The target is a nucleotidyltransferase family protein from Paenibacillus.

Target sequence: MTLKLELESVRLLARRLDEAGIGYASGGSGLLYSLGLSEQVHDWDVTTDAPYEQVAAVLCGLPWAASPCGDYPFASSYRLTIADERLPIDVIGQFAIHSGTGICRLPAFVSTDWLGIRMGSPEVWAAAYTLMGRETKAELLLSYLERSGADRDAVQRLLSEPLPEPLRSRLLRLV

Starting minibinder sequence: MRRRLLEDVEAAFEFLALLQYARYLRRINGLDEDDEPIGFDEDEYRRFRAAFRVQFDEQRRRHQ

Modelled complex:
């Protein structure tokens, strides 16, 4: 057995967050990889709705640094990066992205447990990638949801955000 | 077990400084995270790295 990814640091982070009772969900290319939709994972994205100070306390003793949250359209509250030479980990706090008419909050919903790691909502990340203008990755997730079924609760939660009309319509068709 | 960066603070600093500078270069050039960064400039990096050192050291004091 050889994992194509070296997940040691991700599992360490996951364990510390679980022990502290801090909710988190892995997203981004790691989520795509776990669903079999992509083989390229250059870093690991984790989102959490927890405040910065709680997460920073969990990282005591690890080599990490706060990172810029990103230019428009990113609107998250904080971002930090854990140094792992093979797979650096970003933790994105209170993940949010501008839609042009407002700020869409993107909750850290857990969809499944994959190899002991809490994996995020394909619905949330389909919306996130659409809002980022990452259309290829958004379509991978949207097509996956068409084939596999969408979580009605996740879609309803996203519909409460100020989504652009094309994205809103696309999500409505999944349920 | 790959523990060099987790146990060597200076190696971790160097890794994070370069990572953040590469991300900056991609951002200002409209590149994706999958793209090769372009425009590395040693003088600019030296200033970036110096600023990052201050942030990194302060953060470690605050959270250690």

All structures, and all verdicts on binding, are computed rather than measured.

## Mutant 1: R4L/Q59H

In the starting binder, the first working design, R4 grazes target E85, while Q59 lies against target W64 and A65 and hydrogen-bonds to the backbone of W64 and A66. Predicted binding decreases, and the edits are discarded. The mutant cannot be placed reliably on the target, so the cause is unclear.

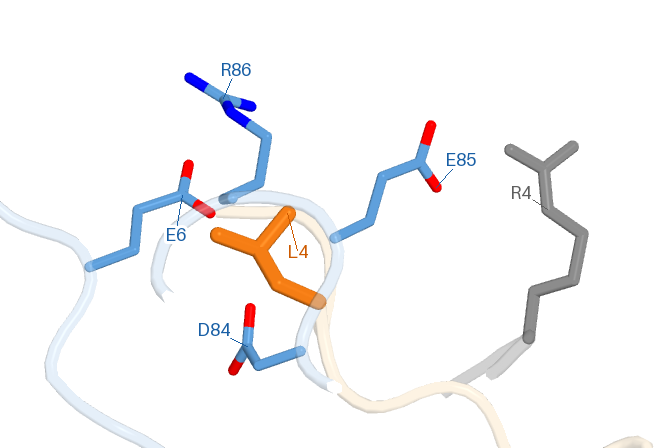
R4L near target E6, D84, E85 and R86, overlaid on the earlier pose, with the old side chain gray, the new one orange and target residues blue. In every panel, a dashed line is a polar contact in that particular model; the text follows the consensus of the predictions, so the two can differ.

## Mutant 2: L5S/Q59H

Binder L5, a loop residue resting on target E85, is edited together with Q59. The modelled interface is plausibly much less stable, and the working design stands. No dependable pose emerges. Serine removes nonpolar surface, but its effect cannot be separated from that of Q59H.

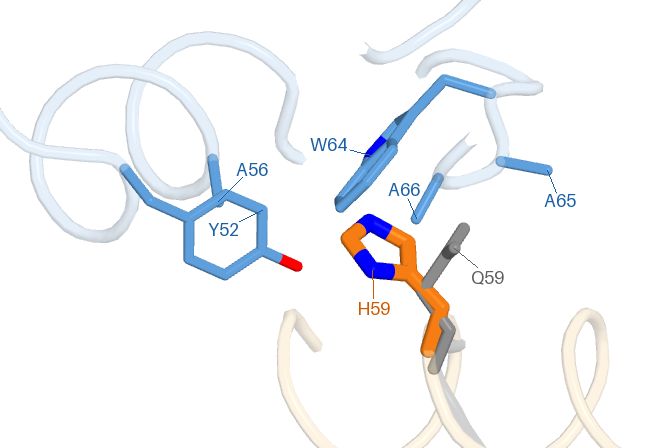
Q59H overlaid on the earlier pose, near target W64, A65 and A66.

## Mutant 3: R4L/F52M

R4L is paired with an edit to F52, in the binder's second helix, which contacts target A65. With these edits, binding is predicted to be far poorer, so neither is kept. The new contacts are unresolved, though flexible methionine may be a poor substitute for a flat ring.

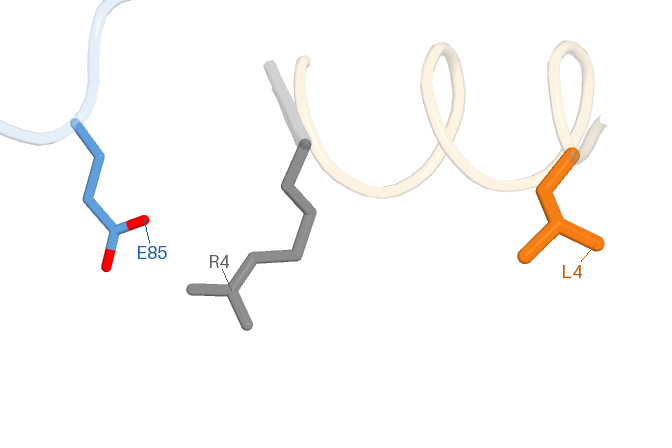
R4L overlaid on the earlier pose, beside target E85.

## Mutant 4: L5N/L6M

Binder L5 and L6 rest on target E85 and P63, respectively. The predicted strength of binding persists, and the working design is retained. Neither new residue holds a steady contact, and binder R23 loses its salt bridge to target D43. These interactions therefore appear dispensable.

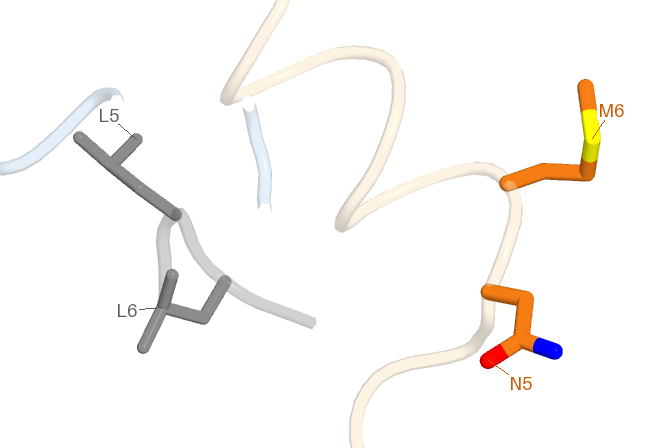
L5N and L6M, with the old binder overlaid on the new pose.

## Mutant 5: L16F/F52K

L16, in the binder's first helix, sits against target W64, T81 and A83, and binder F52 covers target A65. Binding is predicted to be severely impaired, and the mutant is dropped. It has no trustworthy pose. Phenylalanine may crowd the leucine site, and lysine may put a charge against nonpolar surface.

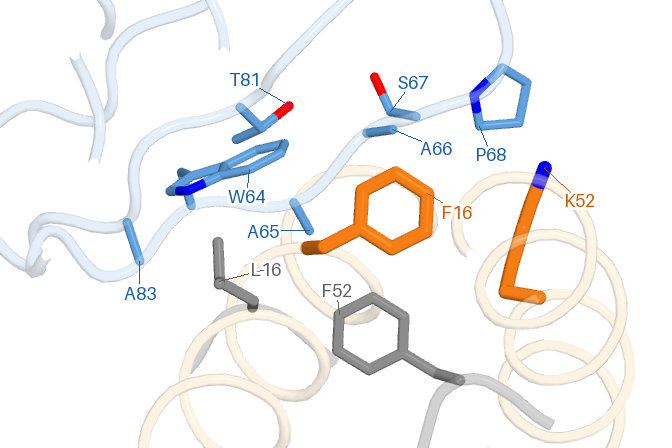
L16F and F52K with target W64, A65, T81 and A83.

## Mutant 6: F15Y/F52Q

Binder F15, in the first helix, lies across target A83, D84, E85 and P88, and is edited along with F52. The mutant is rejected, as it is expected to bind much worse. Its placement is uncertain. Three different F52 replacements now accompany large losses, suggesting that the ring matters, although none is tested alone.

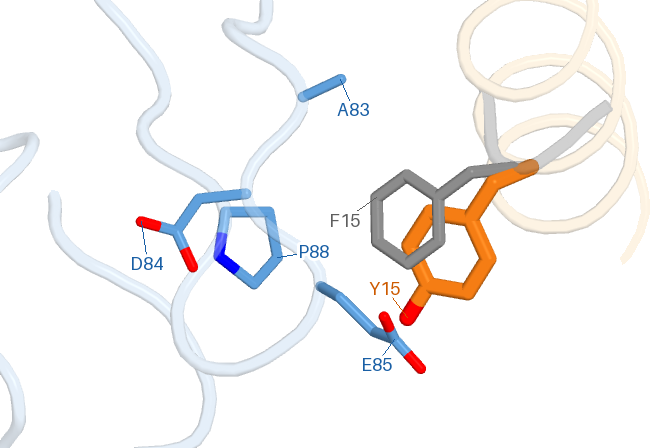
F15Y overlaid on the earlier pose, with target A83, D84, E85 and P88.

## Mutant 7: D34E/F52M

Binder loop residue D34 hydrogen-bonds to target H42 and forms a salt bridge with K137; its edit accompanies F52M. Computed binding decreases sharply, and both edits are discarded. No reliable complex results. Glutamate keeps the charge but may reach too far, or losing F52 may account for the whole decline.

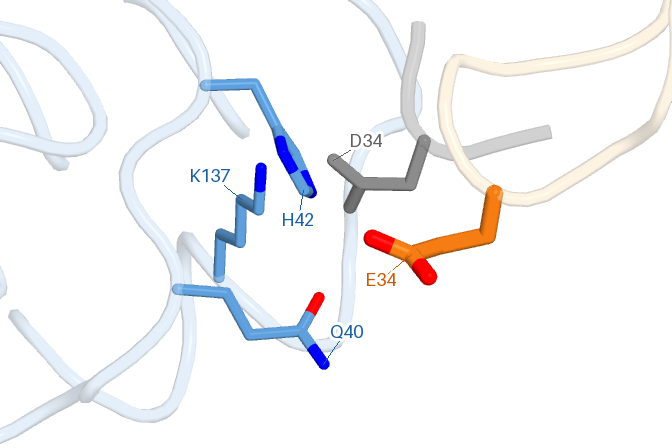
D34E overlaid on the earlier pose, near target Q40, H42 and K137.

## Mutant 8: R2Q/Q59V

Binder R2 has no lasting target contact, whereas Q59 bonds to the target backbone. The modelled interface is plausibly far less stable, so the working design stays. The pose is unresolved. Valine has no side-chain hydrogen bonds and suits helices poorly, and either property could contribute.

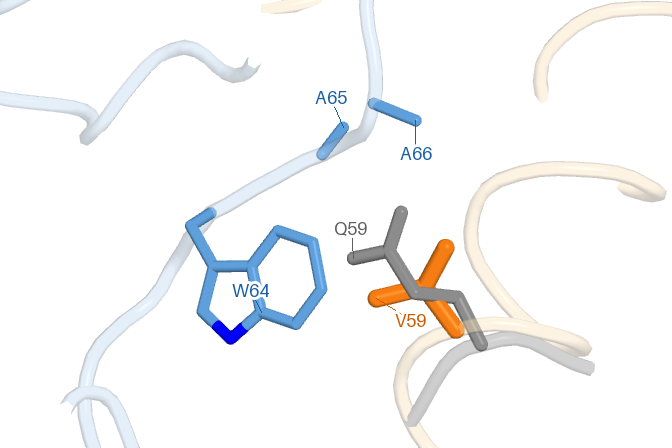
Q59V overlaid on the earlier pose, with target W64, A65 and A66.

## Mutant 9: L5Q/F56H

Binder L5 contacts target E85, and F56, in the binder's second helix, only brushes target W64 and A65. Binding is expected to be poorer, and the edits are not kept. New contacts cannot be assigned. Since mutant 4 tolerates a polar residue at position 5, F56H is the likelier cause, perhaps by loosening the binder's own packing.

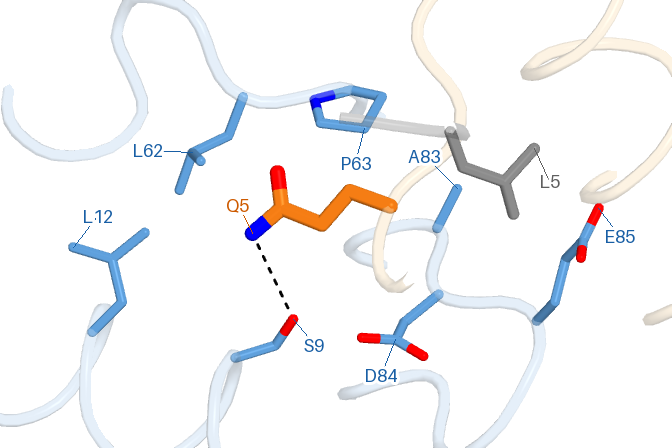
L5Q among target S9, L12, P63 and E85.

## Mutant 10: M1L/Q59A

Binder M1 makes no steady contact, while Q59 meets target W64, A65 and A66. The predicted strength of binding shrinks, and the mutant is set aside. It settles into no clear pose, but alanine would give up glutamine's hydrogen bonds and much of its packing surface.

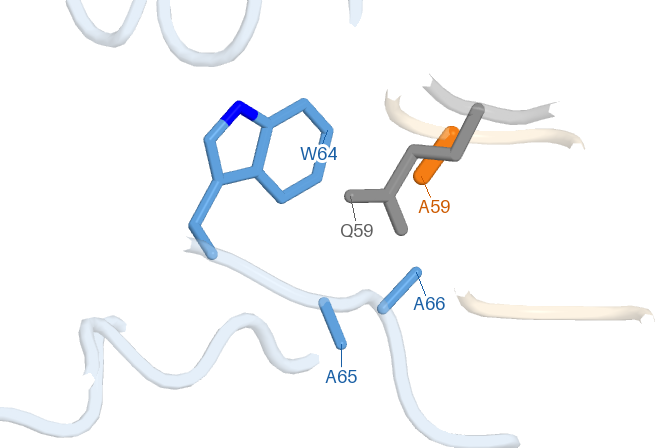
Q59A facing target W64, A65 and A66.

## Mutant 11: R2D/Q64N

Near the binder's two ends, R2 holds no steady contact and Q64 skims target C60, G61 and L62. Predicted binding is strongly impaired, and the working design is unchanged. No credible pose is found, and the sparse original contacts do not explain so large a loss.

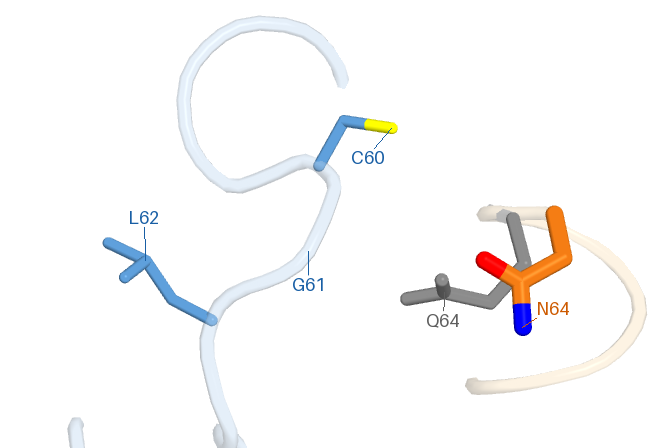
Q64N overlaid on the earlier pose, near target C60, G61 and L62.

## Mutant 12: Q59F/H63F

Binder H63, one helical turn beyond Q59, hydrogen-bonds to target Y52 and touches target A56 and W64. The mutant is dropped, being predicted to bind worse. Its geometry is uncertain, but phenylalanine cannot supply either side chain's hydrogen bonds, which may explain the decline.

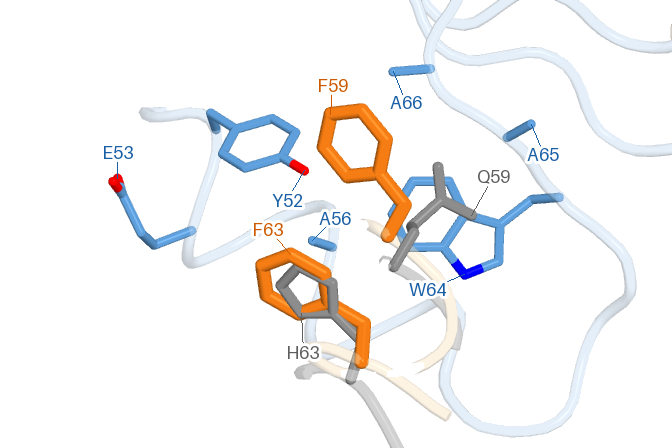
Q59F and H63F with target Y52, A56, W64 and A66.

## Mutant 13: L19Y/Q59H

Binder L19, in the first helix, touches only target P88, and binder Q59 bonds to the backbone of target W64 and A66. Predicted binding increases greatly, and this mutant becomes the working design.

Binder Y19 keeps the P88 contact, adds packing against target T81 and D90, and hydrogen-bonds to target D43 and D90. Binder H59 still lies on target W64 and A65 but lacks the backbone bonds. Elsewhere, binder Q20 packs against target S67, while binder R23 loses its links to target D43 and T81. Tyrosine plausibly fits because its ring covers nonpolar surface while its hydroxyl reaches the acidic side chains. Q59H also appears in two weaker mutants, so L19Y is the likelier source of the gain, although it is not isolated.

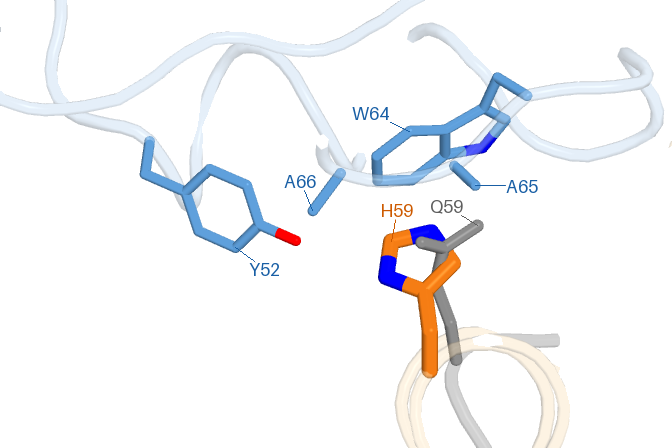
Q59H with target Y52, W64, A65 and A66.

## Mutant 14: F15E/Q20Y

In the new working design, binder F15 contacts target A83, E85 and P88, and binder Q20 touches and hydrogen-bonds to target S67. The modelled interface is plausibly as stable as before, and the edits are not adopted.

Binder E15 merely grazes target E85, whereas Y20 spreads over target S67, P68 and T81 and hydrogen-bonds to T81. Binder L5 and Y19 gain packing against target S9 and D43, respectively. A gain at position 20 may offset lost packing at position 15.

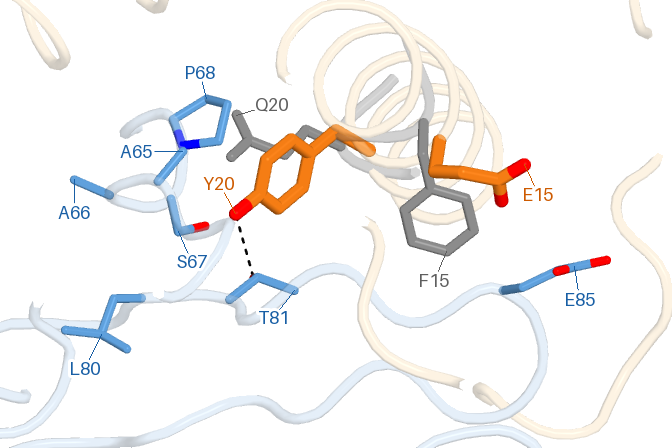
F15E and Q20Y with target S67, P68, T81 and E85.

## Mutant 15: F15A/R27Q

Binder F15 is edited with R27, farther along the first helix, which forms a salt bridge with target D71. Binding is predicted to be poorer, so mutant 13 remains the working design.

Binder A15 has no steady contact. Binder Q27 still touches target D71 and bonds to the backbone of target Y72, and binder Y19 adds packing against target D43. These contacts apparently fail to compensate for losing the ring, the charge pair or both.

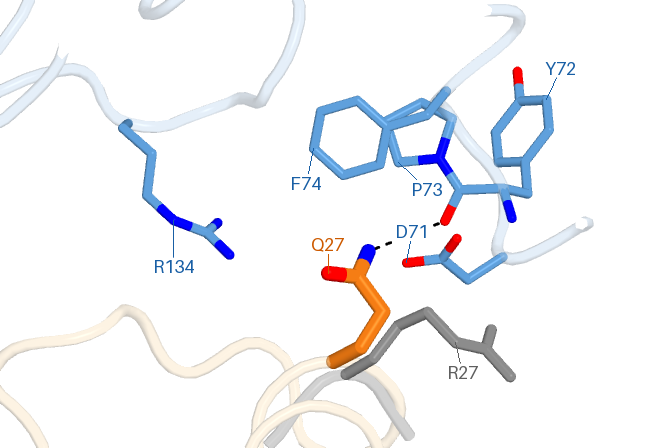
R27Q near target D71, Y72 and R134.

## Mutant 16: Q20F/V54I

Binder Q20 engages target S67, while V54, in the binder's second helix, has no persistent contact. The mutant is predicted to bind better and is kept as the working design.

Binder F20 trades the hydrogen bond for packing across target S67, P68 and T81, and I54 stays off the interface. Binder F52 and Q55 now also reach target P68, while Y19 and F56 lose packing against target D90 and A65, respectively. Aromatic rings pack well against proline, so enclosing P68 probably drives the gain, consistent with Y20 in mutant 14. An indirect contribution from V54I remains possible.

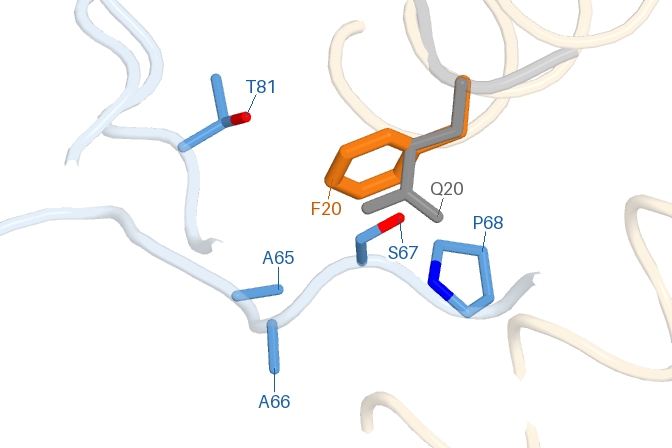
Q20F with target S67, P68 and T81.

## Final design and interface requirements

The best design is mutant 16, which carries L19Y/Q20F/V54I/Q59H. It has a confidently modelled interface and is predicted to bind far better than the start.

Final sequence: MRRRLLEDVEAAFEFLALYFYARYLRRINGLDEDDEPIGFDEDEYRRFRAAFRIQFDEHRRRHQ

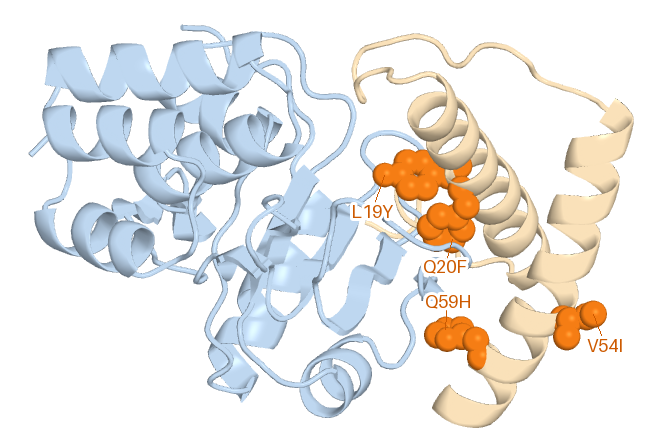
The final complex, with the target pale blue, the binder pale orange and side chains that differ from the start as orange spheres.

The predictions favor a largely aromatic face on the binder's first helix: tyrosine at 19 to reach target D43 and D90, and a ring at 20 over target S67, P68 and T81. Nonpolar F15 and L16 extend this face around target A83. On the second helix, they favor phenylalanine at 52, against target A65 and P68, and hydrogen-bonding side chains at 55, 59 and 63. In the final model, these three bond to the target's A66 backbone, W64 backbone and Y52, respectively. The binder's acidic loop, D32 to D34, pairs with target K137, and binder R23 pairs with target D90, although neither pairing is tested separately.

The predictions disfavor replacing binder F52, placing purely nonpolar residues at 59, and removing F15 and R27 together. Both mutants that replace binder R2 also fare badly, for reasons its contacts do not reveal. Because every mutant carries two edits, each preference for a single position remains an inference.